Designing an antibody against a ribosome-associated protein from Neiella

A surface crowded with charged side chains is hard to bind, because each charge that is buried gives up its water and needs a partner in return. The site on this HPF/RaiA family ribosome-associated protein from Neiella posed that problem: its strands mixed lysine and arginine with acidic and nonpolar residues, beside a helical surface rich in positive charge.

Target sequence: MLIVLQSAGAPLTPSLEDYIRRRINFSLARFSNEVRKIKVRVSDTAGAGGSYVKRCLIKVSLKNNADVTIEDVQDKAVLAVDRAAHRAKKTLLRRLTQRRRKNRFQGSRFSHSAA

The starting binder, an antibody Fv: VH: EVQLVESGGGLIQPGGSLRLSCAASGLNFDDSIMSWVRQAPGKGLEWVSVIFSNGATSYADSVKGRFTISRDNSKNTLYLQMNSLRAEDTAVYYCARRENSRFSWGQGTLVTVSS VL: DIQMTQSPSSLSASVGDRVTITCQASQDIDDYLNWYQQKPGKAPKLLIYDATNLETGVPSRFSGSGSGTDFTFTISSLQPEDIATYYCQQFVDIPYTFGQGTRLEIK

Backbone model:
Amino acid sequence: MLIVLQSAGAPLTPSLEDYIRRRINFSLARFSNEVRKIKVRVSDTAGAGGSYVKRCLIKVSLKNNADVTIEDVQDKAVLAVDRAAHRAKKTLLRRLTQRRRKNRFQGSRFSHSAA
Amino acid sequence: EVQLVESGGGLIQPGGSLRLSCAASGLNFDDSIMSWVRQAPGKGLEWVSVIFSNGATSYADSVKGRFTISRDNSKNTLYLQMNSLRAEDTAVYYCARRENSRFSWGQGTLVTVSS
Amino acid sequence: DIQMTQSPSSLSASVGDRVTITCQASQDIDDYLNWYQQKPGKAPKLLIYDATNLETGVPSRFSGSGSGTDFTFTISSLQPEDIATYYCQQFVDIPYTFGQGTRLEIK
Repeated sequence: MLIVLQSAGAPLTPSLEDYIRRRINFSLARFSNEVRKIKVRVSDTAGAGGSYVKRCLIKVSLKNNADVTIEDVQDKAVLAVDRAAHRAKKTLLRRLTQRRRKNRFQGSRFSHSAA
Repeated sequence: EVQLVESGGGLIQPGGSLRLSCAASGLNFDDSIMSWVRQAPGKGLEWVSVIFSNGATSYADSVKGRFTISRDNSKNTLYLQMNSLRAEDTAVYYCARRENSRFSWGQGTLVTVSS
Repeated sequence: DIQMTQSPSSLSASVGDRVTITCQASQDIDDYLNWYQQKPGKAPKLLIYDATNLETGVPSRFSGSGSGTDFTFTISSLQPEDIATYYCQQFVDIPYTFGQGTRLEIK
């Protein structure tokens, strides 16, 4: 499953890159047959009172469906990644469940009659 | 159907205060990323502020310290408290909701700051 | 902040003409770009999302292309009802920023 990592602001540390790849695989590898590419962008953004928060933007490009774009912000990068990945998983489950139901029904209507 | 309805605009003198409201329906407000966007008469669109589902906020430099975005998830309502208003704050203020890559917009409420 | 520069600022064209509007980002925004149509007194209406995807209910004469920093919005055959101001908007980073707009008129 192709995962592309990007940052804006501070560069991603090797440990954060490893974490992101593991978390994305844990959350989304079950969809690998449907996924063309996953882009993950981590950035700093200004919060209230001049402090910064961490933003995680995930776009999942699908082979036969519209892309899914999710973002989340948290005070820590790993938490932003966790929450965005979780929301991406929920969205993919909803999007792709209807497709699997259609495929199951296609093969069963004519299959069991002895001629 | 998503509906966003702004209210609370009006005529105010410089230095005054107004509170805008945006009532939302037909959506999961608790998970929504909400923004205020303004447009001065005859001018372009300007992002003002965003509030995330967890309550984190960010502001345009032109309004920092004067405007406060907030949300009440129990009422499906977004707010913008505008203090120390200036003539350059005169604009139509739109409520906008982000879902995926899409933004849904209200019809706007006019704020006029004039002596 | 990411600056969005539209060209041209205004444009006159005849019914049936192909119309092209460009948008340039000050840094790489990938495909995180939307195009809007706004008529006087109305809220912006989403036409194209993620640079290339036509929103539901939008006529097929509208299209978008590009990625990275250079984006193009096209009306293949201009219609009278397309008189409006058109905006691009990036949403890759906060603050979300808009182009200054392109006002489109019929000759």

All structures and outcomes here came from computation, and no affinity was measured. Residues marked heavy or light belong to the antibody, numbered sequentially along each chain, and all others belong to the target. A script chose the substitutions, and each step was compared with the current lead, initially the starting design.

Step 1. Heavy Tyr59 to Phe, light Asp30 to Asn and light Tyr32 to Phe gave what was likely a far poorer binder than the current lead. In CDR-L1, light Asp30 had formed a salt bridge with Lys39, and light Tyr32 had rested against Leu57 and Lys59. Heavy Tyr59, in CDR-H2, had no lasting contact. The variant could not be placed reliably, so the lost charge was only one possible cause.

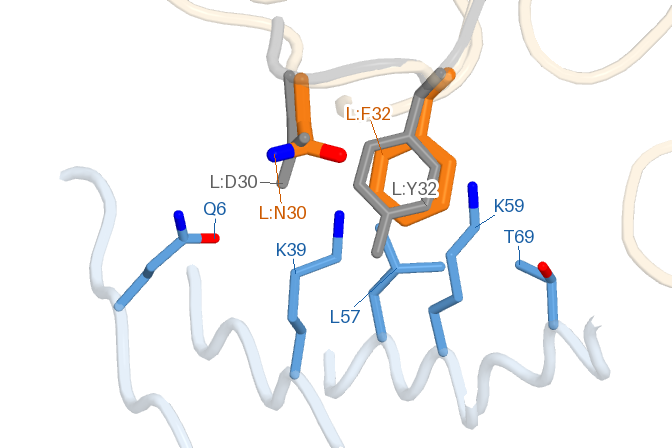
Light Tyr32 to Phe and Asp30 to Asn, overlaid on the earlier pose near Lys39, Leu57 and Lys59, with old side chains gray, new ones orange and target residues blue. Only one of the repeated predictions is pictured each time, with dashes for its possible hydrogen bonds; the text counts only contacts that most of the models share.

Step 2. Light Tyr32 to Lys and light Asp93 to Glu were predicted to weaken binding greatly. Light Asp93, in CDR-L3, had paired with Arg41 and Arg55. Glutamate kept the charge but lengthened its reach, while lysine replaced an aromatic ring with a positive charge near Lys59. Either might have hurt, and no dependable complex emerged.

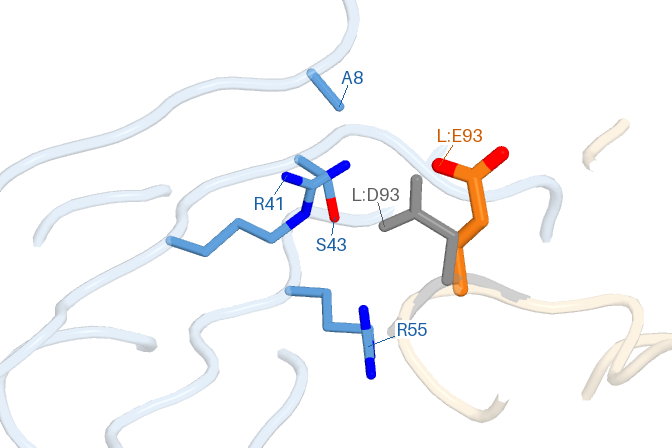
Light Asp93 to Glu, overlaid on the earlier pose near Arg41 and Arg55.

Step 3. With heavy Asn54 to Asp, heavy Asn100 to Tyr and light Ile94 to Glu, the modelled interaction lost much of its strength. The asparagines, in CDR-H2 and CDR-H3, had hydrogen-bonded to the backbone of Val73 and Thr69, respectively, and light Ile94 in CDR-L3 had lain against Arg55. New charge or bulk could have disrupted these fits, but the variant's position was too uncertain to tell.

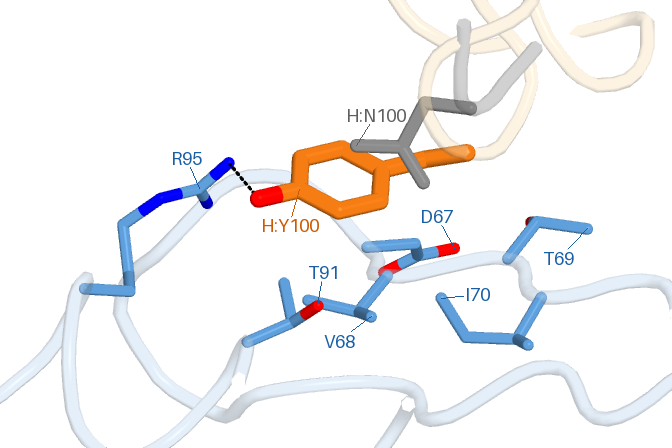
Heavy Asn100 to Tyr near Val68, Thr69 and Arg95.

Step 4. Light Tyr32 to Phe, on its own, likely made a much poorer binder than the current lead. Phenylalanine touched Leu57 and Lys59 just as tyrosine had. Only a hydroxyl was removed, and the contacts did not explain so large a drop.

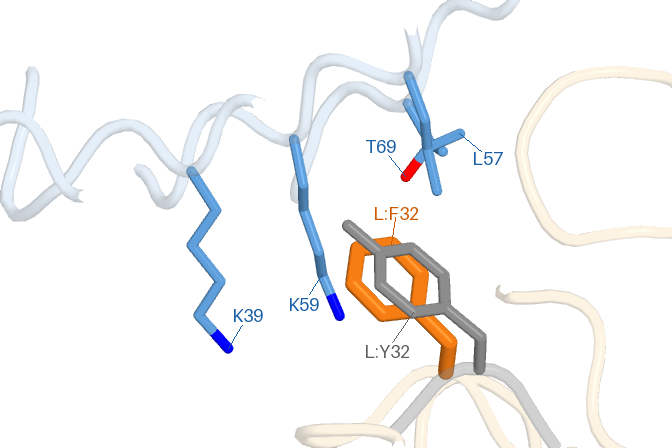
Light Tyr32 to Phe beside Leu57 and Lys59.

Step 5. Heavy Ser58 to Asp, light Asp30 to Arg and light Tyr96 to Lys sharply weakened predicted binding. Heavy Ser58 in CDR-H2 had hydrogen-bonded to the Ala46 backbone, and light Tyr96 in CDR-L3 to Glu71. Arginine put a like charge where light Asp30 had paired with Lys39. Repulsion was plausible, but no trustworthy binding mode was found, and the three effects could not be separated.

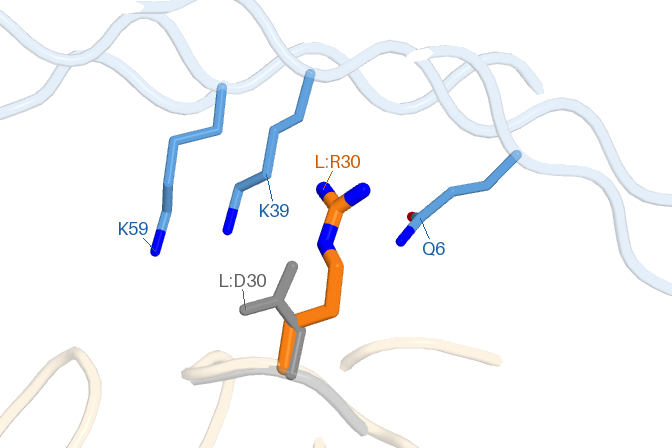
Light Asp30 to Arg, overlaid on the earlier pose near Gln6, Lys39 and Lys59.

Step 6. The variant carrying light Asp30 to Ser, Asp31 to Tyr and Tyr32 to Asn lost a great deal of predicted strength against the current lead. Light Asp31 had formed salt bridges with both Lys39 and Lys59. Together the substitutions stripped this stretch of CDR-L1 of two negative charges and the ring over Leu57, which may be why the model could not settle on a placement.

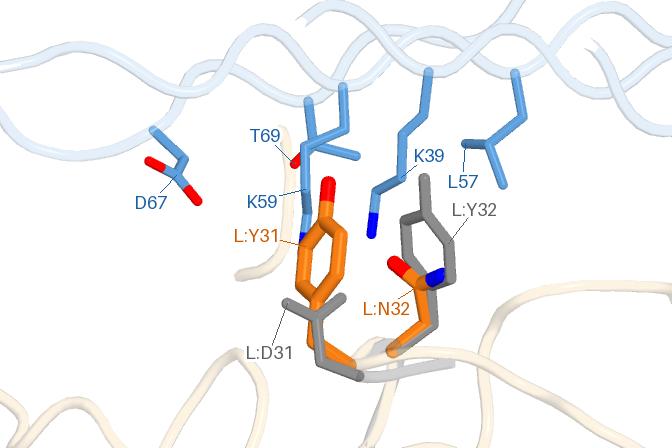
Light Asp31 to Tyr and Tyr32 to Asn, overlaid on the earlier pose near Lys39, Leu57 and Lys59.

Step 7. Heavy Asn54 to Ser, heavy Asn100 to Ser and light Tyr32 to Phe produced a likely poorer binder. The serines preserved the hydrogen bonds to the Val73 and Thr69 backbone, phenylalanine stayed against Leu57 and Lys59, and heavy Ala56 gained contact with Val73. The drop was milder than in step 4, but these contacts offered no reason for it.

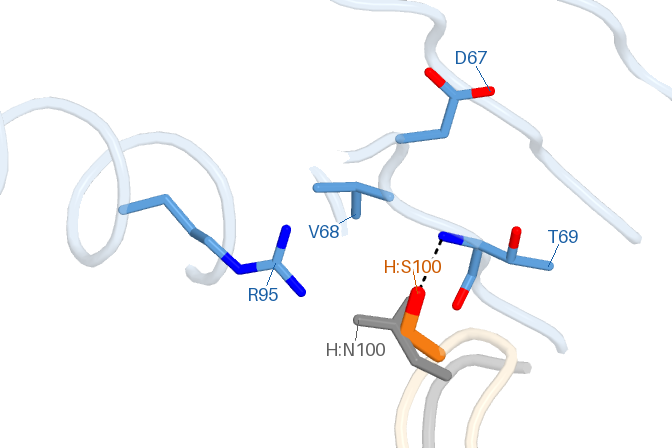
Heavy Asn100 to Ser near Val68, Thr69 and Arg95.

Step 8. Heavy Asp31 to Tyr and light Asp93 to Trp were expected to weaken binding severely. Heavy Asp31, in CDR-H1, had only grazed Arg87, whereas light Asp93 had held Arg41 and Arg55. Aromatic rings can stack on arginine but cannot neutralize it, a possible problem here, although the variant's geometry remained unresolved.

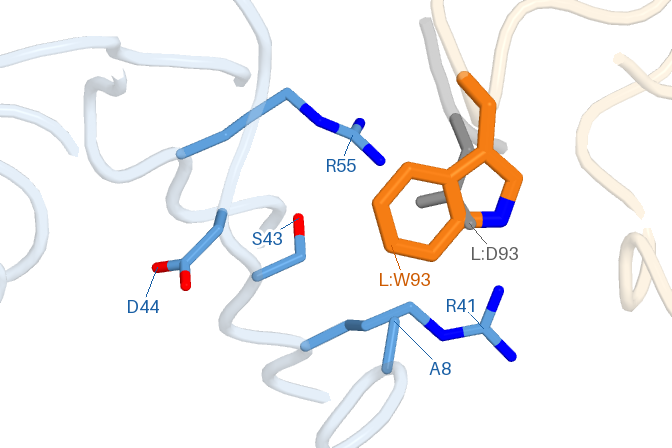
Light Asp93 to Trp near Arg41, Ser43 and Arg55.

Step 9. The computed interaction of the light Asp30 to Phe variant fell far below that of the current lead. Phenylalanine could not replace the salt bridge to Lys39, and no credible arrangement was found. This lone substitution suggested that the position needed its negative charge, its small size or both, consistent with steps 1, 5 and 6.

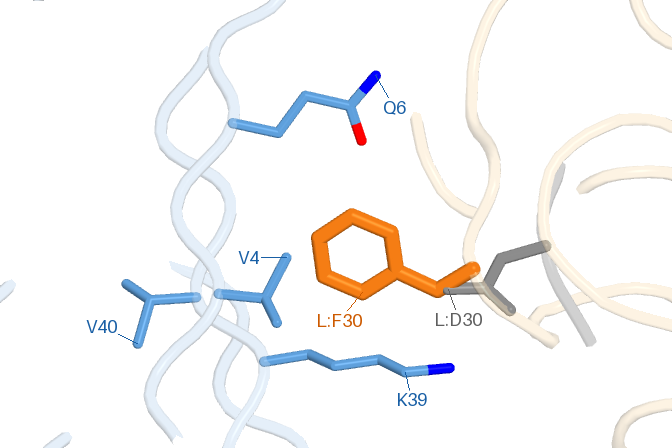
Light Asp30 to Phe near Gln6 and Lys39.

Step 10. Heavy Arg98 to Gln with light Tyr32 to Phe likely yielded a far poorer binder. Heavy Arg98, in CDR-H3, had made a salt bridge with Glu71 while lying close to the like charge of Arg55, and glutamine could keep neither effect. The complex was poorly defined, and since the phenylalanine had been costly alone, glutamine could not be singled out.

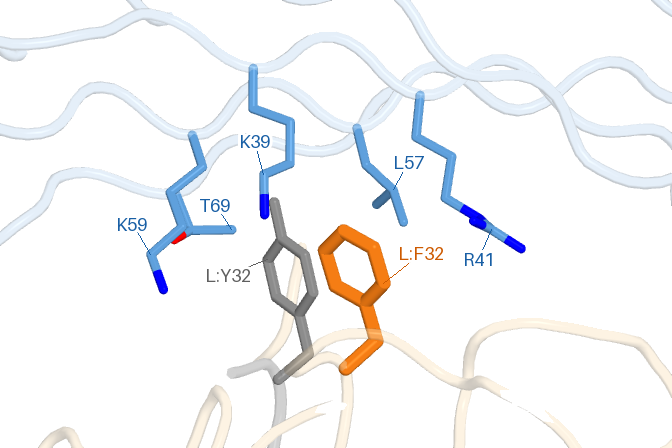
Light Tyr32 to Phe near Lys39, Leu57 and Lys59.

Step 11. In CDR-L1, light Asp31 to Trp greatly weakened predicted binding. A small carboxylate shared by Lys39 and Lys59 became a bulky neutral ring, and the antibody could no longer be positioned with confidence. As with tyrosine in step 6, lost charge pairing or crowding was a reasonable inference.

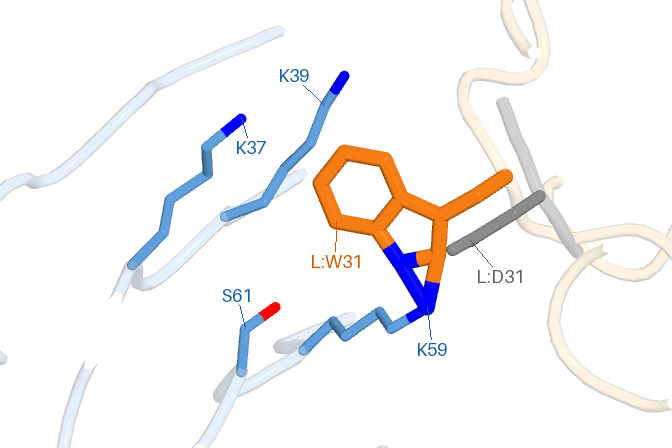
Light Asp31 to Trp near Lys39 and Lys59.

Step 12. With heavy Ala56 to Ile and heavy Ser58 to Val, the modelled interaction gained strength over the current lead. Alanine had only brushed Val73, whereas isoleucine fitted against Val73 and Gln74. Valine gave up the hydrogen bond to the Ala46 backbone and kept just a faint contact there, while heavy Tyr59 came to rest on Ala48. Added nonpolar contact along CDR-H2 probably outweighed the lost bond. Both substitutions were carried forward.

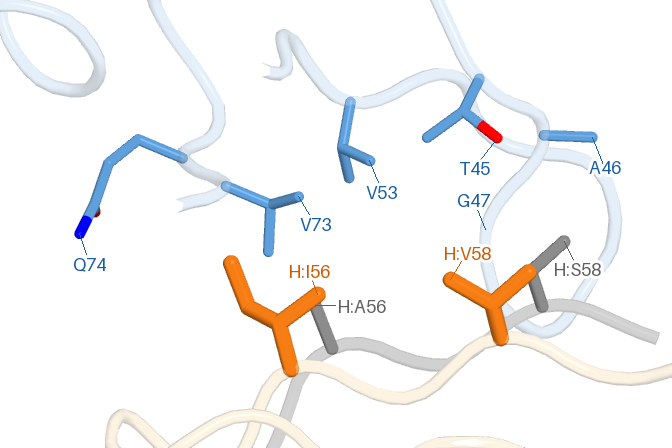
Heavy Ala56 to Ile and Ser58 to Val near Ala46, Val73 and Gln74.

Step 13. Heavy Arg98 to Leu, heavy Asn100 to Asp and light Tyr32 to Phe gave a likely better binder than the current lead. Leucine still touched Glu71, without the salt bridge or the like charge near Arg55. Aspartate traded the Thr69 backbone bond for a salt bridge with Arg95, and phenylalanine kept its contacts with Leu57 and Lys59. Heavy Asp31 paired with Arg87, heavy Asn54 bonded to Gln74, and heavy Phe52 exchanged contact with Glu71 for Asp72. The links from heavy Ser101 to Thr69 and light Asp50 to Lys59 disappeared. A more negative CDR-H3 plausibly suited this basic surface, though no substitution could claim the credit alone. All three were kept, including the phenylalanine that had fared badly in the starting background.

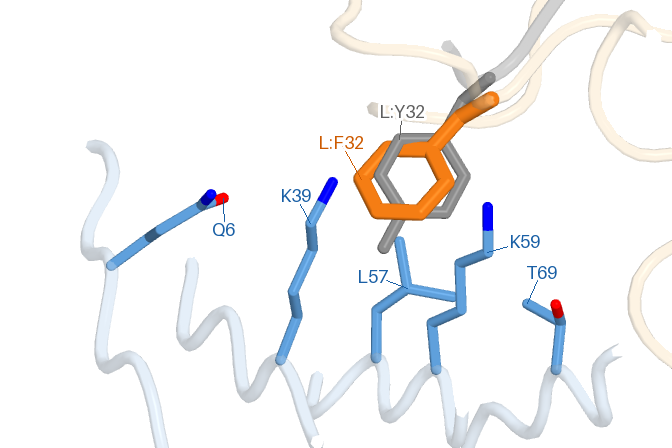
Light Tyr32 to Phe amid Lys39, Leu57, Lys59 and Thr69.

Step 14. Light Asn53 to Arg and light Ile94 to Glu were predicted to weaken binding drastically. Light Asn53, in CDR-L2, had skimmed Ala66 and Asp67, and light Ile94 had nestled against Thr45 and Arg55. Each new charge had a potential partner nearby, yet no reliable complex resulted. As in step 3, glutamate may have spoiled a nonpolar fit, but it was never tested alone.

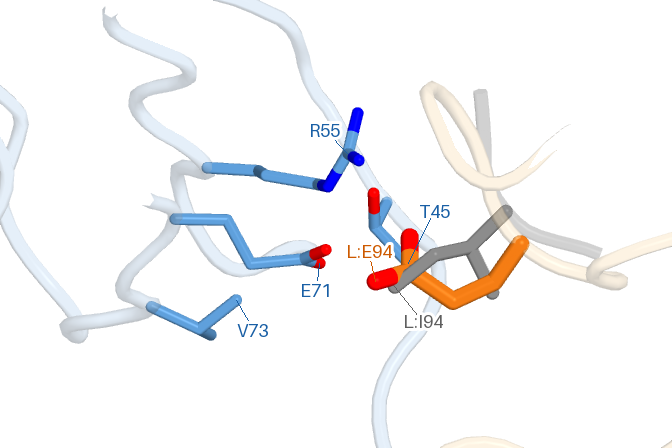
Light Ile94 to Glu, overlaid on the earlier pose near Thr45, Arg55 and Glu71.

Step 15. The light Phe91 to Glu variant lost predicted strength against the current lead. This CDR-L3 position kept its backbone hydrogen bond to Arg55 but lost the ring's contacts with Leu57 and Thr69. Elsewhere the changes were mixed: light Asp50 regained Lys59, for example, while heavy Asp31 lost Arg87. A carboxylate was probably a poor cover for the nonpolar Leu57.

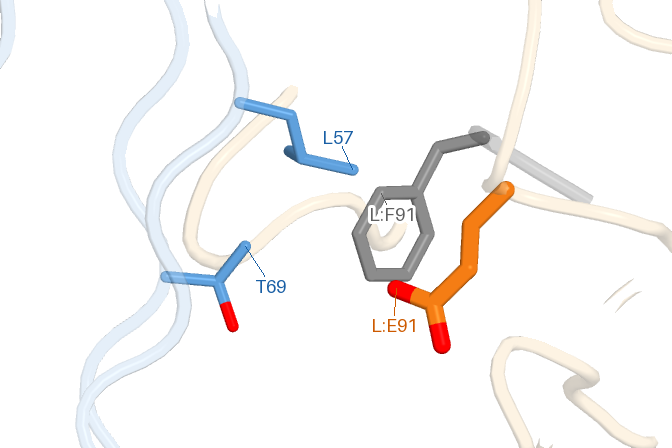
Light Phe91 to Glu beside Leu57 and Thr69.

Step 16. Heavy Asn28 to Asp likely made a better binder than the current lead. Neither side chain at this CDR-H1 position made a persistent target contact. Elsewhere, heavy Ser53 and Asn54 engaged Arg83 and heavy Phe52 returned to Glu71, while heavy Asn54 lost Gln74, heavy Leu98 left Glu71 and light Asp31 lay less closely against Lys59. Long-range attraction to the basic target was a possible, indirect explanation. The substitution was retained.

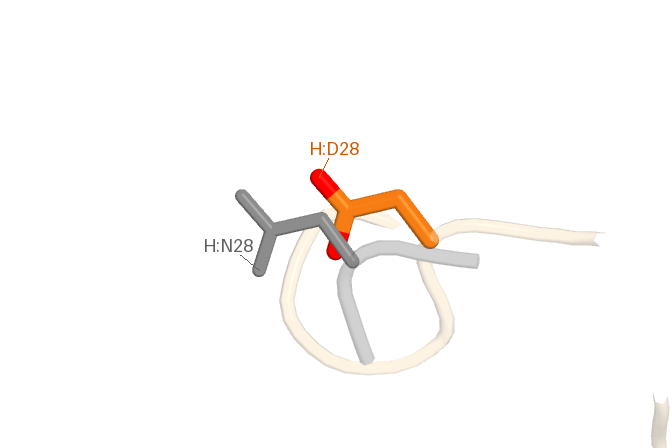
Heavy Asn28 to Asp, with no target residue near enough to be drawn.

Step 17. Heavy Ile33 to Val in CDR-H1 and light Tyr49 to Arg in the framework weakened predicted binding. The shorter valine lost isoleucine's contact with Glu71. Arginine hydrogen-bonded to the Asp67 backbone, whereas tyrosine had only glanced off Ala66. Heavy Ser53 and Asn54 lost Arg83, and heavy Arg102 no longer lay near the like charge of Arg95. The lost contacts apparently outweighed the gains, and neither substitution was kept.

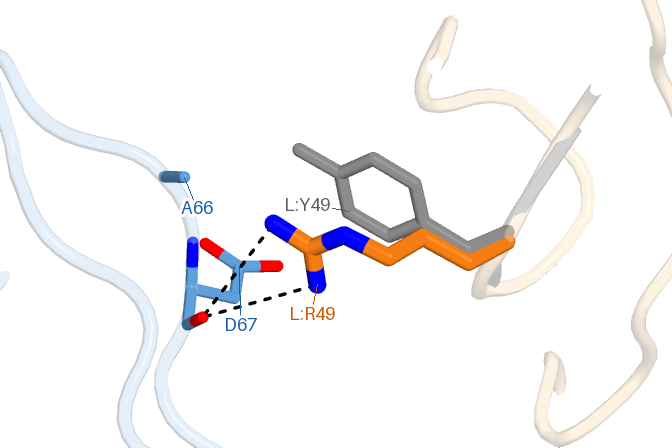
Light Tyr49 to Arg near Ala66 and Asp67.

The best design overall came from step 16 and carried heavy Asp28, Ile56, Val58, Leu98 and Asp100 with light Phe32. It was predicted to bind far better than the starting design, through a confidently modelled interface.

Final sequence: VH: EVQLVESGGGLIQPGGSLRLSCAASGLDFDDSIMSWVRQAPGKGLEWVSVIFSNGITVYADSVKGRFTISRDNSKNTLYLQMNSLRAEDTAVYYCARLEDSRFSWGQGTLVTVSS VL: DIQMTQSPSSLSASVGDRVTITCQASQDIDDFLNWYQQKPGKAPKLLIYDATNLETGVPSRFSGSGSGTDFTFTISSLQPEDIATYYCQQFVDIPYTFGQGTRLEIK

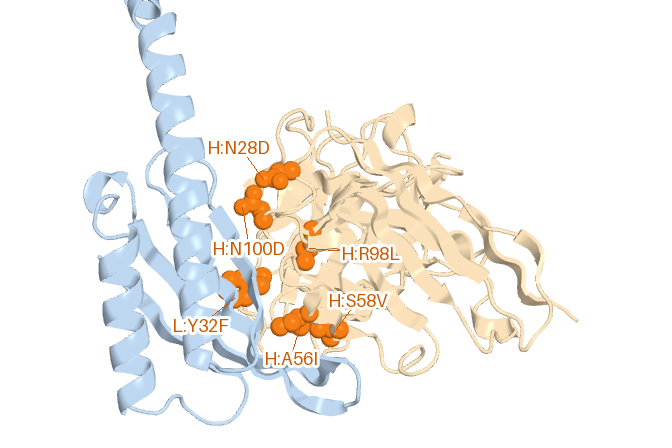
The whole final complex, with the target pale blue, the binder pale orange and side chains that differ from the start as orange spheres.

The predictions favored a binder that met this target's positive charges with compact acidic side chains. Light Asp30, Asp31, Asp50 and Asp93 served Lys39, Lys59 and Arg41 on the strands. Heavy Asp31 paired with Arg87 and Lys90 on the helical surface, heavy Glu99 and Asp100 paired with Arg95, and heavy Asp28 helped without direct contact.

Between those charges, the models favored nonpolar cover: light Phe91 and a ring at light position 32 over Leu57, light Ile94 against Arg55, and heavy Phe52, Ile56 and Val58 across Val73, Val53 and Thr45. Heavy Ile33 rested on Glu71, which took hydrogen bonds from light Tyr96 and heavy Ser101.

The clearest substitutions to avoid, by these predictions, were bulky aromatics in place of light Asp30 or Asp31 and glutamate in place of light Phe91, with weaker evidence against altering light Asp93 or Ile94. Phenylalanine at light position 32 was favored only as part of a combination. Added negative charge was favored facing the basic helical surface, but not where it displaced a nonpolar contact.